The target was the chemotaxis protein CheX from a Clostridiales bacterium.

Target sequence: MTSMDIEKIADYFTDSLRQVLRTMAGFEVSNTSCDQLDFSDKESNIIGIMVLHGKKDAVISLSMEYSTAAMVIAYMTGILPEELSESDLFDGVAELVNIMAGEVKARLSNTPYHFLLTSPFSIGGTSLKVARKKNLTEACRHLKAGEMDITFRIAYI

Starting minibinder sequence: SEEELIEALLELAAEVFVVNDATVDEVDDADADTSSEEAQEIFDELNDIMDGEVLDIIVTADGSTYVIEFEADDGTTYVLIIPVDDDN

The predicted pose of the binder on its target:
């Protein structure tokens, strides 16, 4: 039950994100292993993070290269990618997580999987790696459109 | 070793990020609060686990998550995501 439930919950999040970005690009979603969350060494990566408070707490994240973040945040704000500051990228990725989670919260509000939002934040740099507890109930997805690749992750903690 | 360190950190944190250069926080460091009793307990536990320096500690606006930026003596930066477990 729980492993099937997390895959459905992950789909709610990726469906929300695809909808938010629909006029920018048609992102295609695929499953991926959370054990293979390797970040590019070619340029800096950014990860937006939020803790969800429910019956069991969860951590969600969106990760992408700075170049992908620049395109996404430019779409969201109307600011040219080359005019965005690093702070704009970090704020924008955190806000994207917030928008995605808010839409999922509304859709799950009358289910056993309802949750409260917390304040999102962003982390970034080169050679970013994630370590996490073993045997977590978790799911990971790629969202890809052209050169843009966004990784979604949810893990119950 | 790095693996042993990460395993010890995961007794404290739900997730650990390993970052090889400067980390930029969303909240501009203005929200760092090291004065709370909970923060001091976390500092004490970190000092038991590894040699290095806490560069920043951020409590989310809801008080639900501690995000700790720690620089180990070898220059590696660790970011720890520590949910506050409130059983009340």
């Amino acid at each position: 039950m729980t492993s099937m439930d997390i895959e459905k919950i992950a789909d709610y999040f990726t469906d929300s994100l695809r909808q938010v970005l629909r006029t920018m690009a048609g992102f295609e979603v695929s499953n991926t292993s959370c054990d293979q969350l390797d970040f590019s060494d070619k340029e800096s990566n950014i990860i937006g993070i939020m803790v969800l408070h429910g019956k069991k707490d969860a951590v969600i994240s969106l990760s992408m290269e700075y170049s992908t973040a620049a395109m996404v945040i430019a779409y969201m704000t109307g600011i040219l990618p080359e005019e965005l500051s690093e702070s704009d990228l970090f704020d924008g990725v955190a806000e994207l997580v917030n928008i995605m989670a808010g839409e999922v919260k509304a859709r799950l509000s009358n289910t056993p999987y309802h949750f409260l939002l917390t304040s999102p934040f962003s982390i970034g740099g080169t050679s970013l790696k994630v370590a996490r507890k073993k045997n977590l109930t978790e799911a990971c997805r790629h969202l890809k459109a052209g050169e843009m690749d966004i990784t979604f992750r949810i893990a119950y903690i | 070793s790095e693996e042993e360190l990460i395993e010890a950190l995961l007794e404290l944190a739900a997730e650990v990020f390993v970052v090889n250069d400067a980390t930029v926080d969303e909240v501009d460091d203005a929200d760092a609060d090291t004065s709370s009793e909970e923060a001091q307990e976390i500092f004490d536990e970190l000092n038991d686990i590894m040699d290095g320096e806490v560069l920043d500690i951020i409590v989310t606006a809801d008080g639900s998550t501690y995000v700790i930026e720690f620089e180990a003596d070898d220059g590696t930066t660790y970011v720890l995501i520590i949910p506050v477990d409130d059983d009340n």

All structures and outcomes described here were predicted by computation, and none was tested at the bench.

The first candidate changed I to E at position 81 of the starting binder, which served as the initial template. This isoleucine, on the binder's fourth strand, had rested against the target's F121. Computed binding went down sharply, and no reliable arrangement of the complex emerged. A carboxylate is costly to withdraw from water, and an aromatic neighbor probably offered little in return.

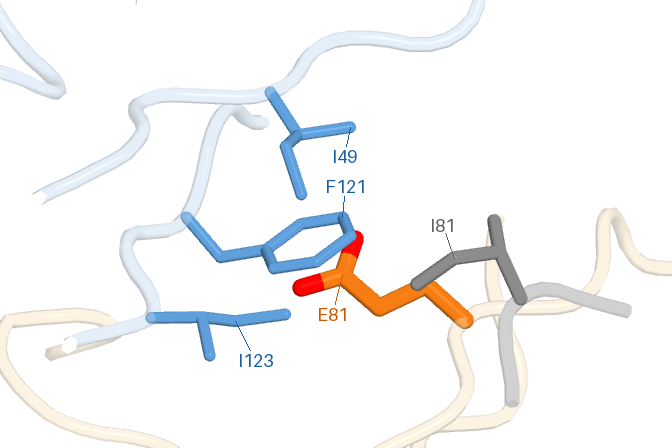
I to E at position 81, overlaid on the template's pose near target I49, F121 and I123, with the old side chain gray, the new one orange and target residues blue. Each close-up shows one of several predicted models, with close polar atoms joined by dashes; only those that persist from model to model count as bonds in the text.

Two replacements in the binder's first helix came next, I to F at position 6 and E to Q at position 11. I6 had only grazed the target's A131, and E11 its K133. The result was a predicted loss. Q11 made a backbone hydrogen bond to K133, while F6 found no lasting partner. Removing a negative charge near a lysine may have hurt, as may the bulky ring, but their effects could not be separated.

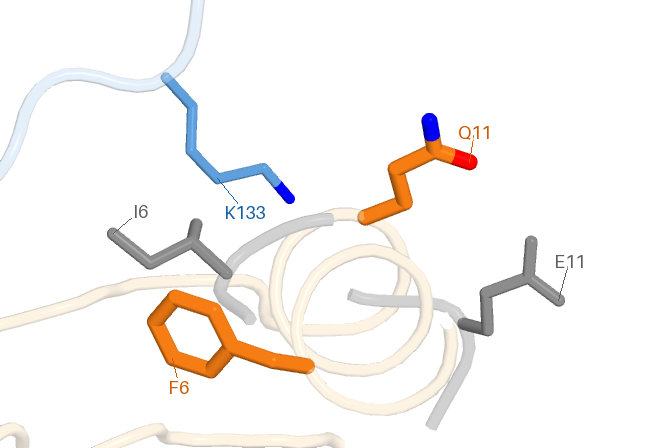
I to F at position 6 and E to Q at position 11 near target K133, with the old binder overlaid on the new pose.

Another candidate combined A to V at position 22 with I to K at position 81. The loop residue A22 had brushed the target's G124 and G125, and I81 had leaned on its F121. The pair was expected to reduce affinity greatly, and the binder could not be placed with confidence. The valine may have contributed, but with charges of both signs now faring badly at position 81, a need for a nonpolar side chain there seemed likely.

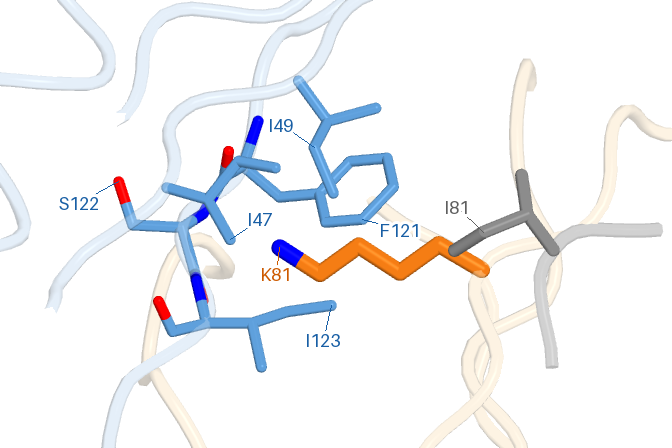
I to K at position 81, overlaid on the template's pose beside target I47, I49, F121, S122 and I123.

On the binder's first strand, F was changed to D at position 17. The ring had nestled among the target's I47, I49, I123 and V130. A large predicted loss followed, with no dependable model of the complex. Aspartate presumably left much of this hydrophobic patch uncovered while bringing a charge into it.

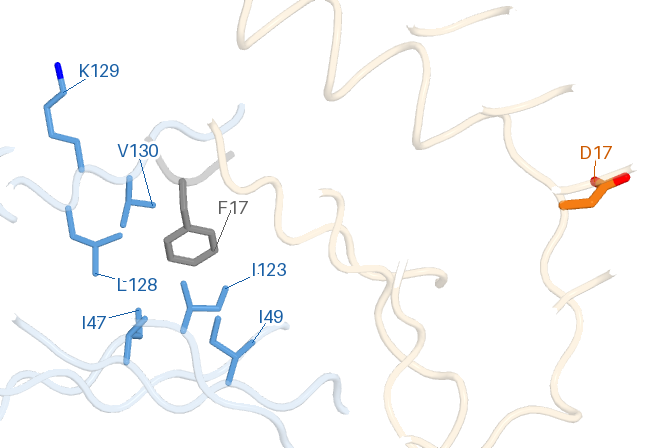
F to D at position 17, overlaid on the template's pose among target I47, I49, I123, L128, K129 and V130.

The next replacements were D to I at position 28, in a loop, and E to I at position 69, on the third strand. Neither acidic residue had been in regular contact with the target. Computed binding went up, and this candidate became the template. I69 now lay against the target's F121, whereas I28 stayed out of contact. Nearby, the binder's A22 and T77 met the target's I123, although F17 drew away from it. Added nonpolar cover for F121 was a plausible cause, but an indirect contribution from position 28 could not be excluded.

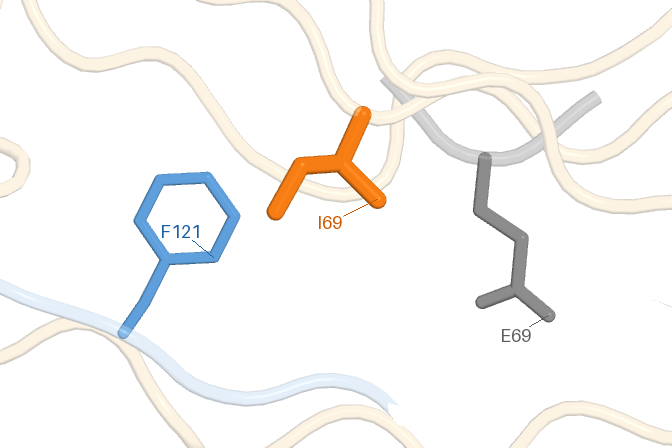
E to I at position 69, shown with target F121.

In this template, L to I at position 10 was paired with V to D at position 79. The helical L10 had touched the target's A131 and R132, and V79, on the fourth strand, had covered its F121 and I123. Predicted affinity fell steeply, and the binder's position became uncertain. A charge facing those hydrophobic residues was the likelier culprit, though isoleucine's branching near the backbone might also have suited the helix poorly.

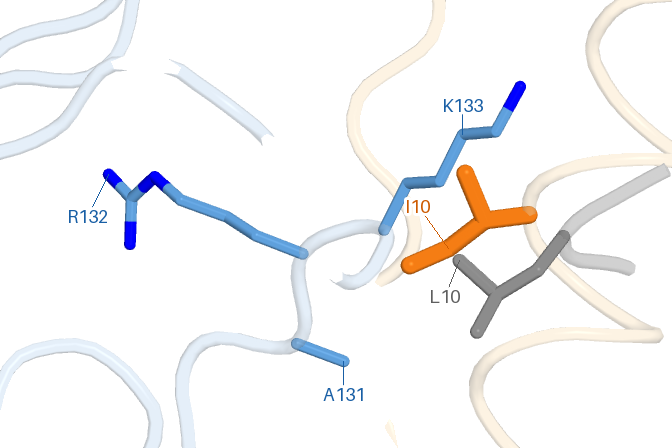
L to I at position 10, shown with target A131, R132 and K133.

A further candidate carried A to R at position 13 and E to L at position 15. The loop residue A13 had skimmed the target's K133. E15, on the first strand, had formed a salt bridge with the target's R153 while sitting near its like-charged E138. The outcome was a large predicted loss. R13 paired with the target's D57 and L15 touched its V59, but the bridge to R153 was gone, and the binder's A14 lost its backbone hydrogen bond to K133 and its contact with I157. The new interactions apparently did not repay those forfeited.

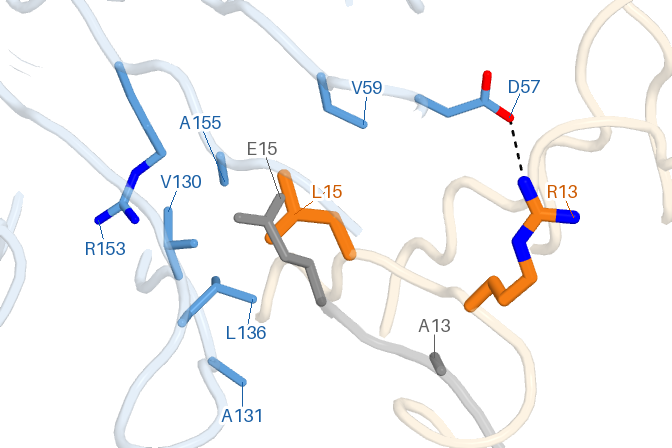
A to R at position 13 and E to L at position 15, shown with target D57, V59, V130, R153 and neighbors.

Then E to R at position 15 was tried with V to F at position 27. E15 had bridged to the target's R153, and the loop residue V27 had made only glancing contact with its F121. Computed binding dropped substantially. F27 settled against F121, and R15 formed a salt bridge with the target's E138 but also approached its positively charged R132. Backbone hydrogen bonds from the binder's A14 and N20 to the target's K133 and S127 disappeared. Both candidates lacking E15 thus suggested that an acid suited this arginine-flanked site, although neither changed it alone.

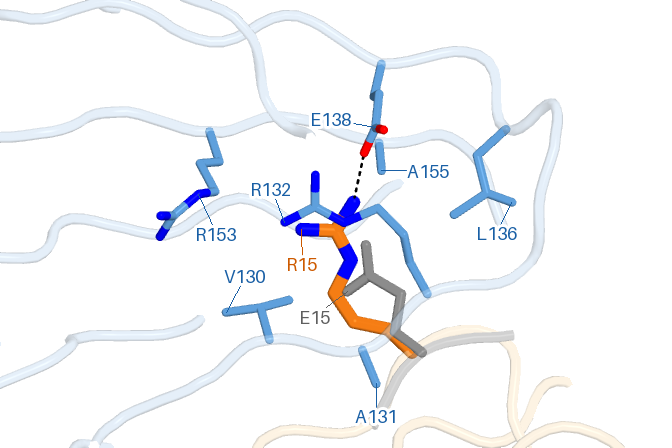
E to R at position 15, shown with target V130, R132, E138, R153 and neighbors.

A single loop replacement followed, T to D at position 23. The threonine had lain against the target's F90 and shared a backbone hydrogen bond with its G124. This was expected to reduce affinity severely. D23 kept both interactions but put its charge close to the target's E86, and the binder's A14 and N20 again lost backbone bonds. Repulsion between the carboxylates may have unsettled the neighboring strand.

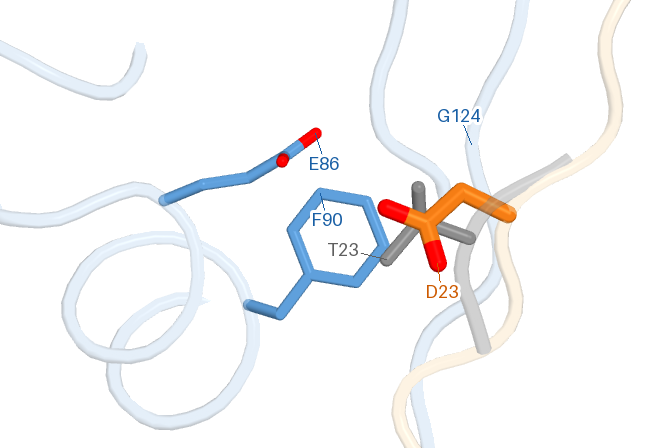
T to D at position 23, shown with target E86, F90 and G124.

The next candidate joined F to P at position 17 with A to L at position 22. In the template, F17 had contacted the target's I47, I49 and V130, and A22 its I123. The predicted loss was large, and no trustworthy pose was found. Proline removed the aromatic ring and, with its constrained backbone, probably distorted a strand that paired with the target. Leucine may also have crowded the loop, but position 22 was never varied by itself.

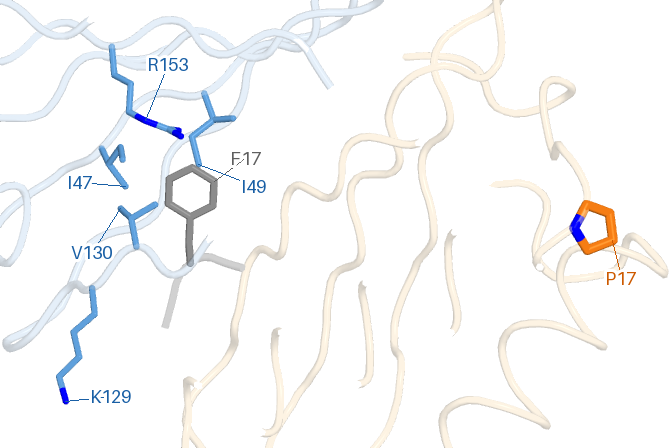
F to P at position 17, overlaid on the template's pose near target I47, I49, K129, V130 and R153.

Farther along the first strand, V was changed to L at position 19. The valine had rested on the target's I123. The replacement was expected to enhance affinity, and it was carried into a new template. L19 retained I123 and extended to the target's I47, G124, G125 and L128, so the longer side chain seemed to fill a hollow that valine could not. The binder's E15 also switched its salt bridge from the target's R153 to R132, and E2 drew closer to K129.

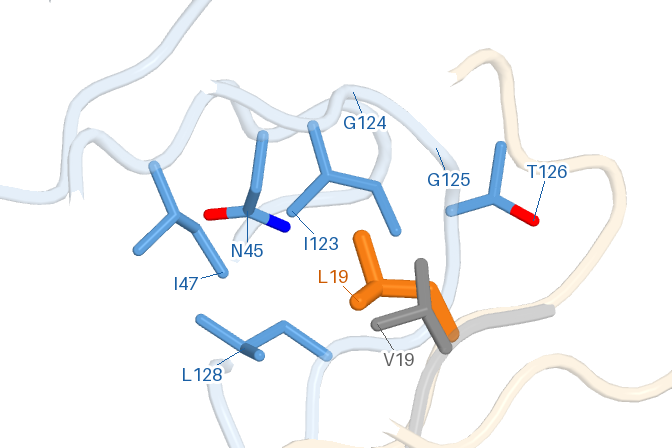
V to L at position 19, shown with target I47, I123, G124, G125, L128 and neighbors.

On the fourth strand, T was changed to W at position 77, where the threonine now only brushed the target's I123. Computed binding stayed about level, and the template was kept. W77 lay against I123, but the binder's A22 and V24 lost touch with that residue, and L19 with the target's I47. The large ring appeared to trade existing contacts for its own.

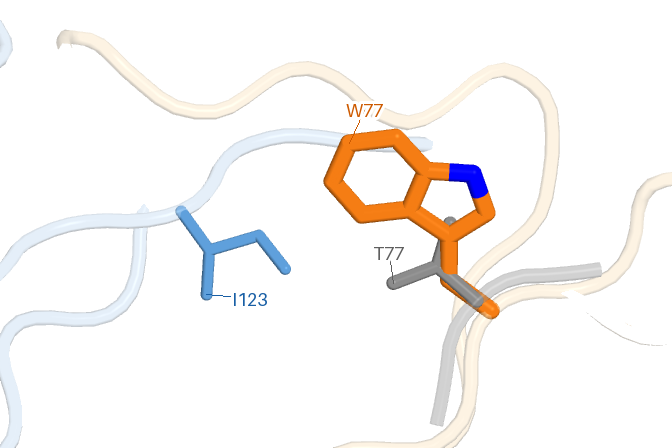
T to W at position 77, shown with target I123.

Another candidate changed N to D at position 20, on the first strand. The asparagine had paired backbone to backbone with the target's T126 and made an additional hydrogen bond to it. A large predicted loss resulted. D20 kept only the backbone pairing, and the binder shifted, parting its E2 from the target's K129 and its L10 from A131. Aspartate has nearly the shape of asparagine but lacks its side-chain hydrogen bond donor, which may have helped hold the strand in place.

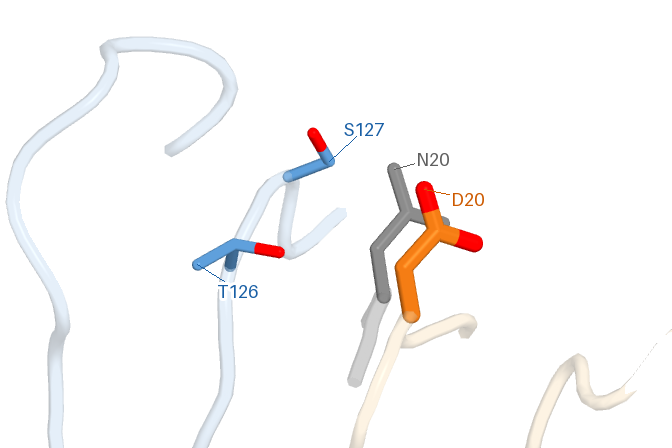
N to D at position 20, shown with target T126 and S127.

Next, L to F at position 19 accompanied I to T at position 81. L19 had occupied the hollow around the target's I47, I123 and L128, and I81 by now contacted its V59. Computed binding went down by a wide margin. Both new residues kept the same partners, so their own contacts did not explain the result. Elsewhere, the binder's E15 and F17 lost touch with the target's V130 and S61, respectively. The ring might have been too bulky, or threonine too small and polar, in keeping with the earlier candidates at position 81.

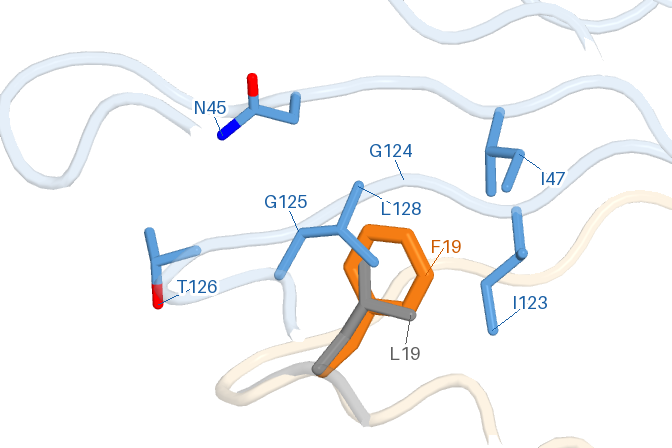
L to F at position 19, shown with target I47, I123, G124, G125, L128 and neighbors.

Two loop replacements were then combined, D to G at position 21 and T to N at position 23. D21 had grazed the target from G124 to T126, while T23 had touched its F90 and bonded to the backbone of G124. There was a predicted loss, milder than with aspartate at position 23. N23 preserved those interactions and added a hydrogen bond to the target's E86, G21 no longer reached T126, and the binder's E15 swung back from R132 to R153. The neutral amide presumably avoided repelling E86, but it may have suited F90 less well than threonine, or glycine may have loosened the loop.

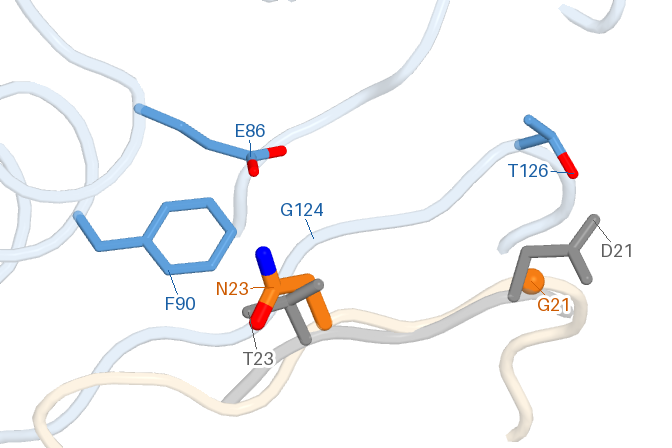
D to G at position 21 and T to N at position 23, shown with target E86, F90, G124 and T126.

The best design overall carried V to L at position 19, D to I at position 28 and E to I at position 69. Its complex was modelled with confidence, and its predicted gain over the start was large.

Final sequence: SEEELIEALLELAAEVFVLNDATVDEVIDADADTSSEEAQEIFDELNDIMDGEVLDIIVTADGSTYVIIFEADDGTTYVLIIPVDDDN

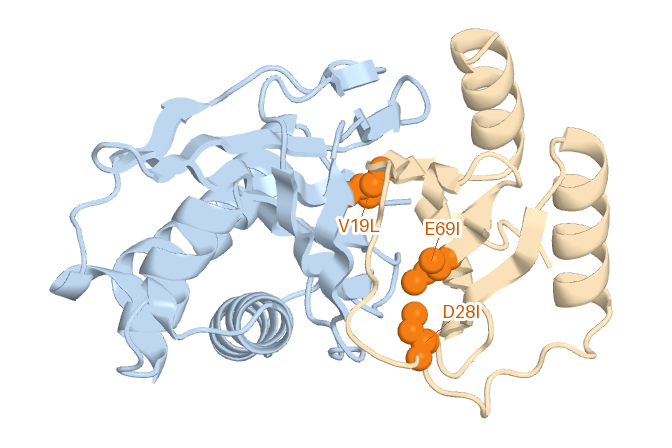
The whole final complex, with the target pale blue, the binder pale orange and the side chains that differ from the start as orange spheres.

Taken together, the predictions favored a binder whose first strand and following loop, from A14 to D25, made backbone hydrogen bonds along the target between S122 and K133. Hydrophobic side chains appeared to anchor this pairing, with F17 over the target's I47, I49 and V130, and L19 among its I47, I123 and L128. Nonpolar residues were also preferred on the binder's other strands, where I69 and V79 faced the target's F121 and I81 met its V59. At the polar margins, the favored designs kept an acid at position 15 near the target's R132 and R153, asparagine at position 20 beside its T126, and threonine at position 23 near its F90 and E86. The predictions weighed against charges at binder positions 17, 79 and 81, acids at 20 and 23, and proline in the pairing strand, and none of the aromatic rings introduced was part of a predicted gain.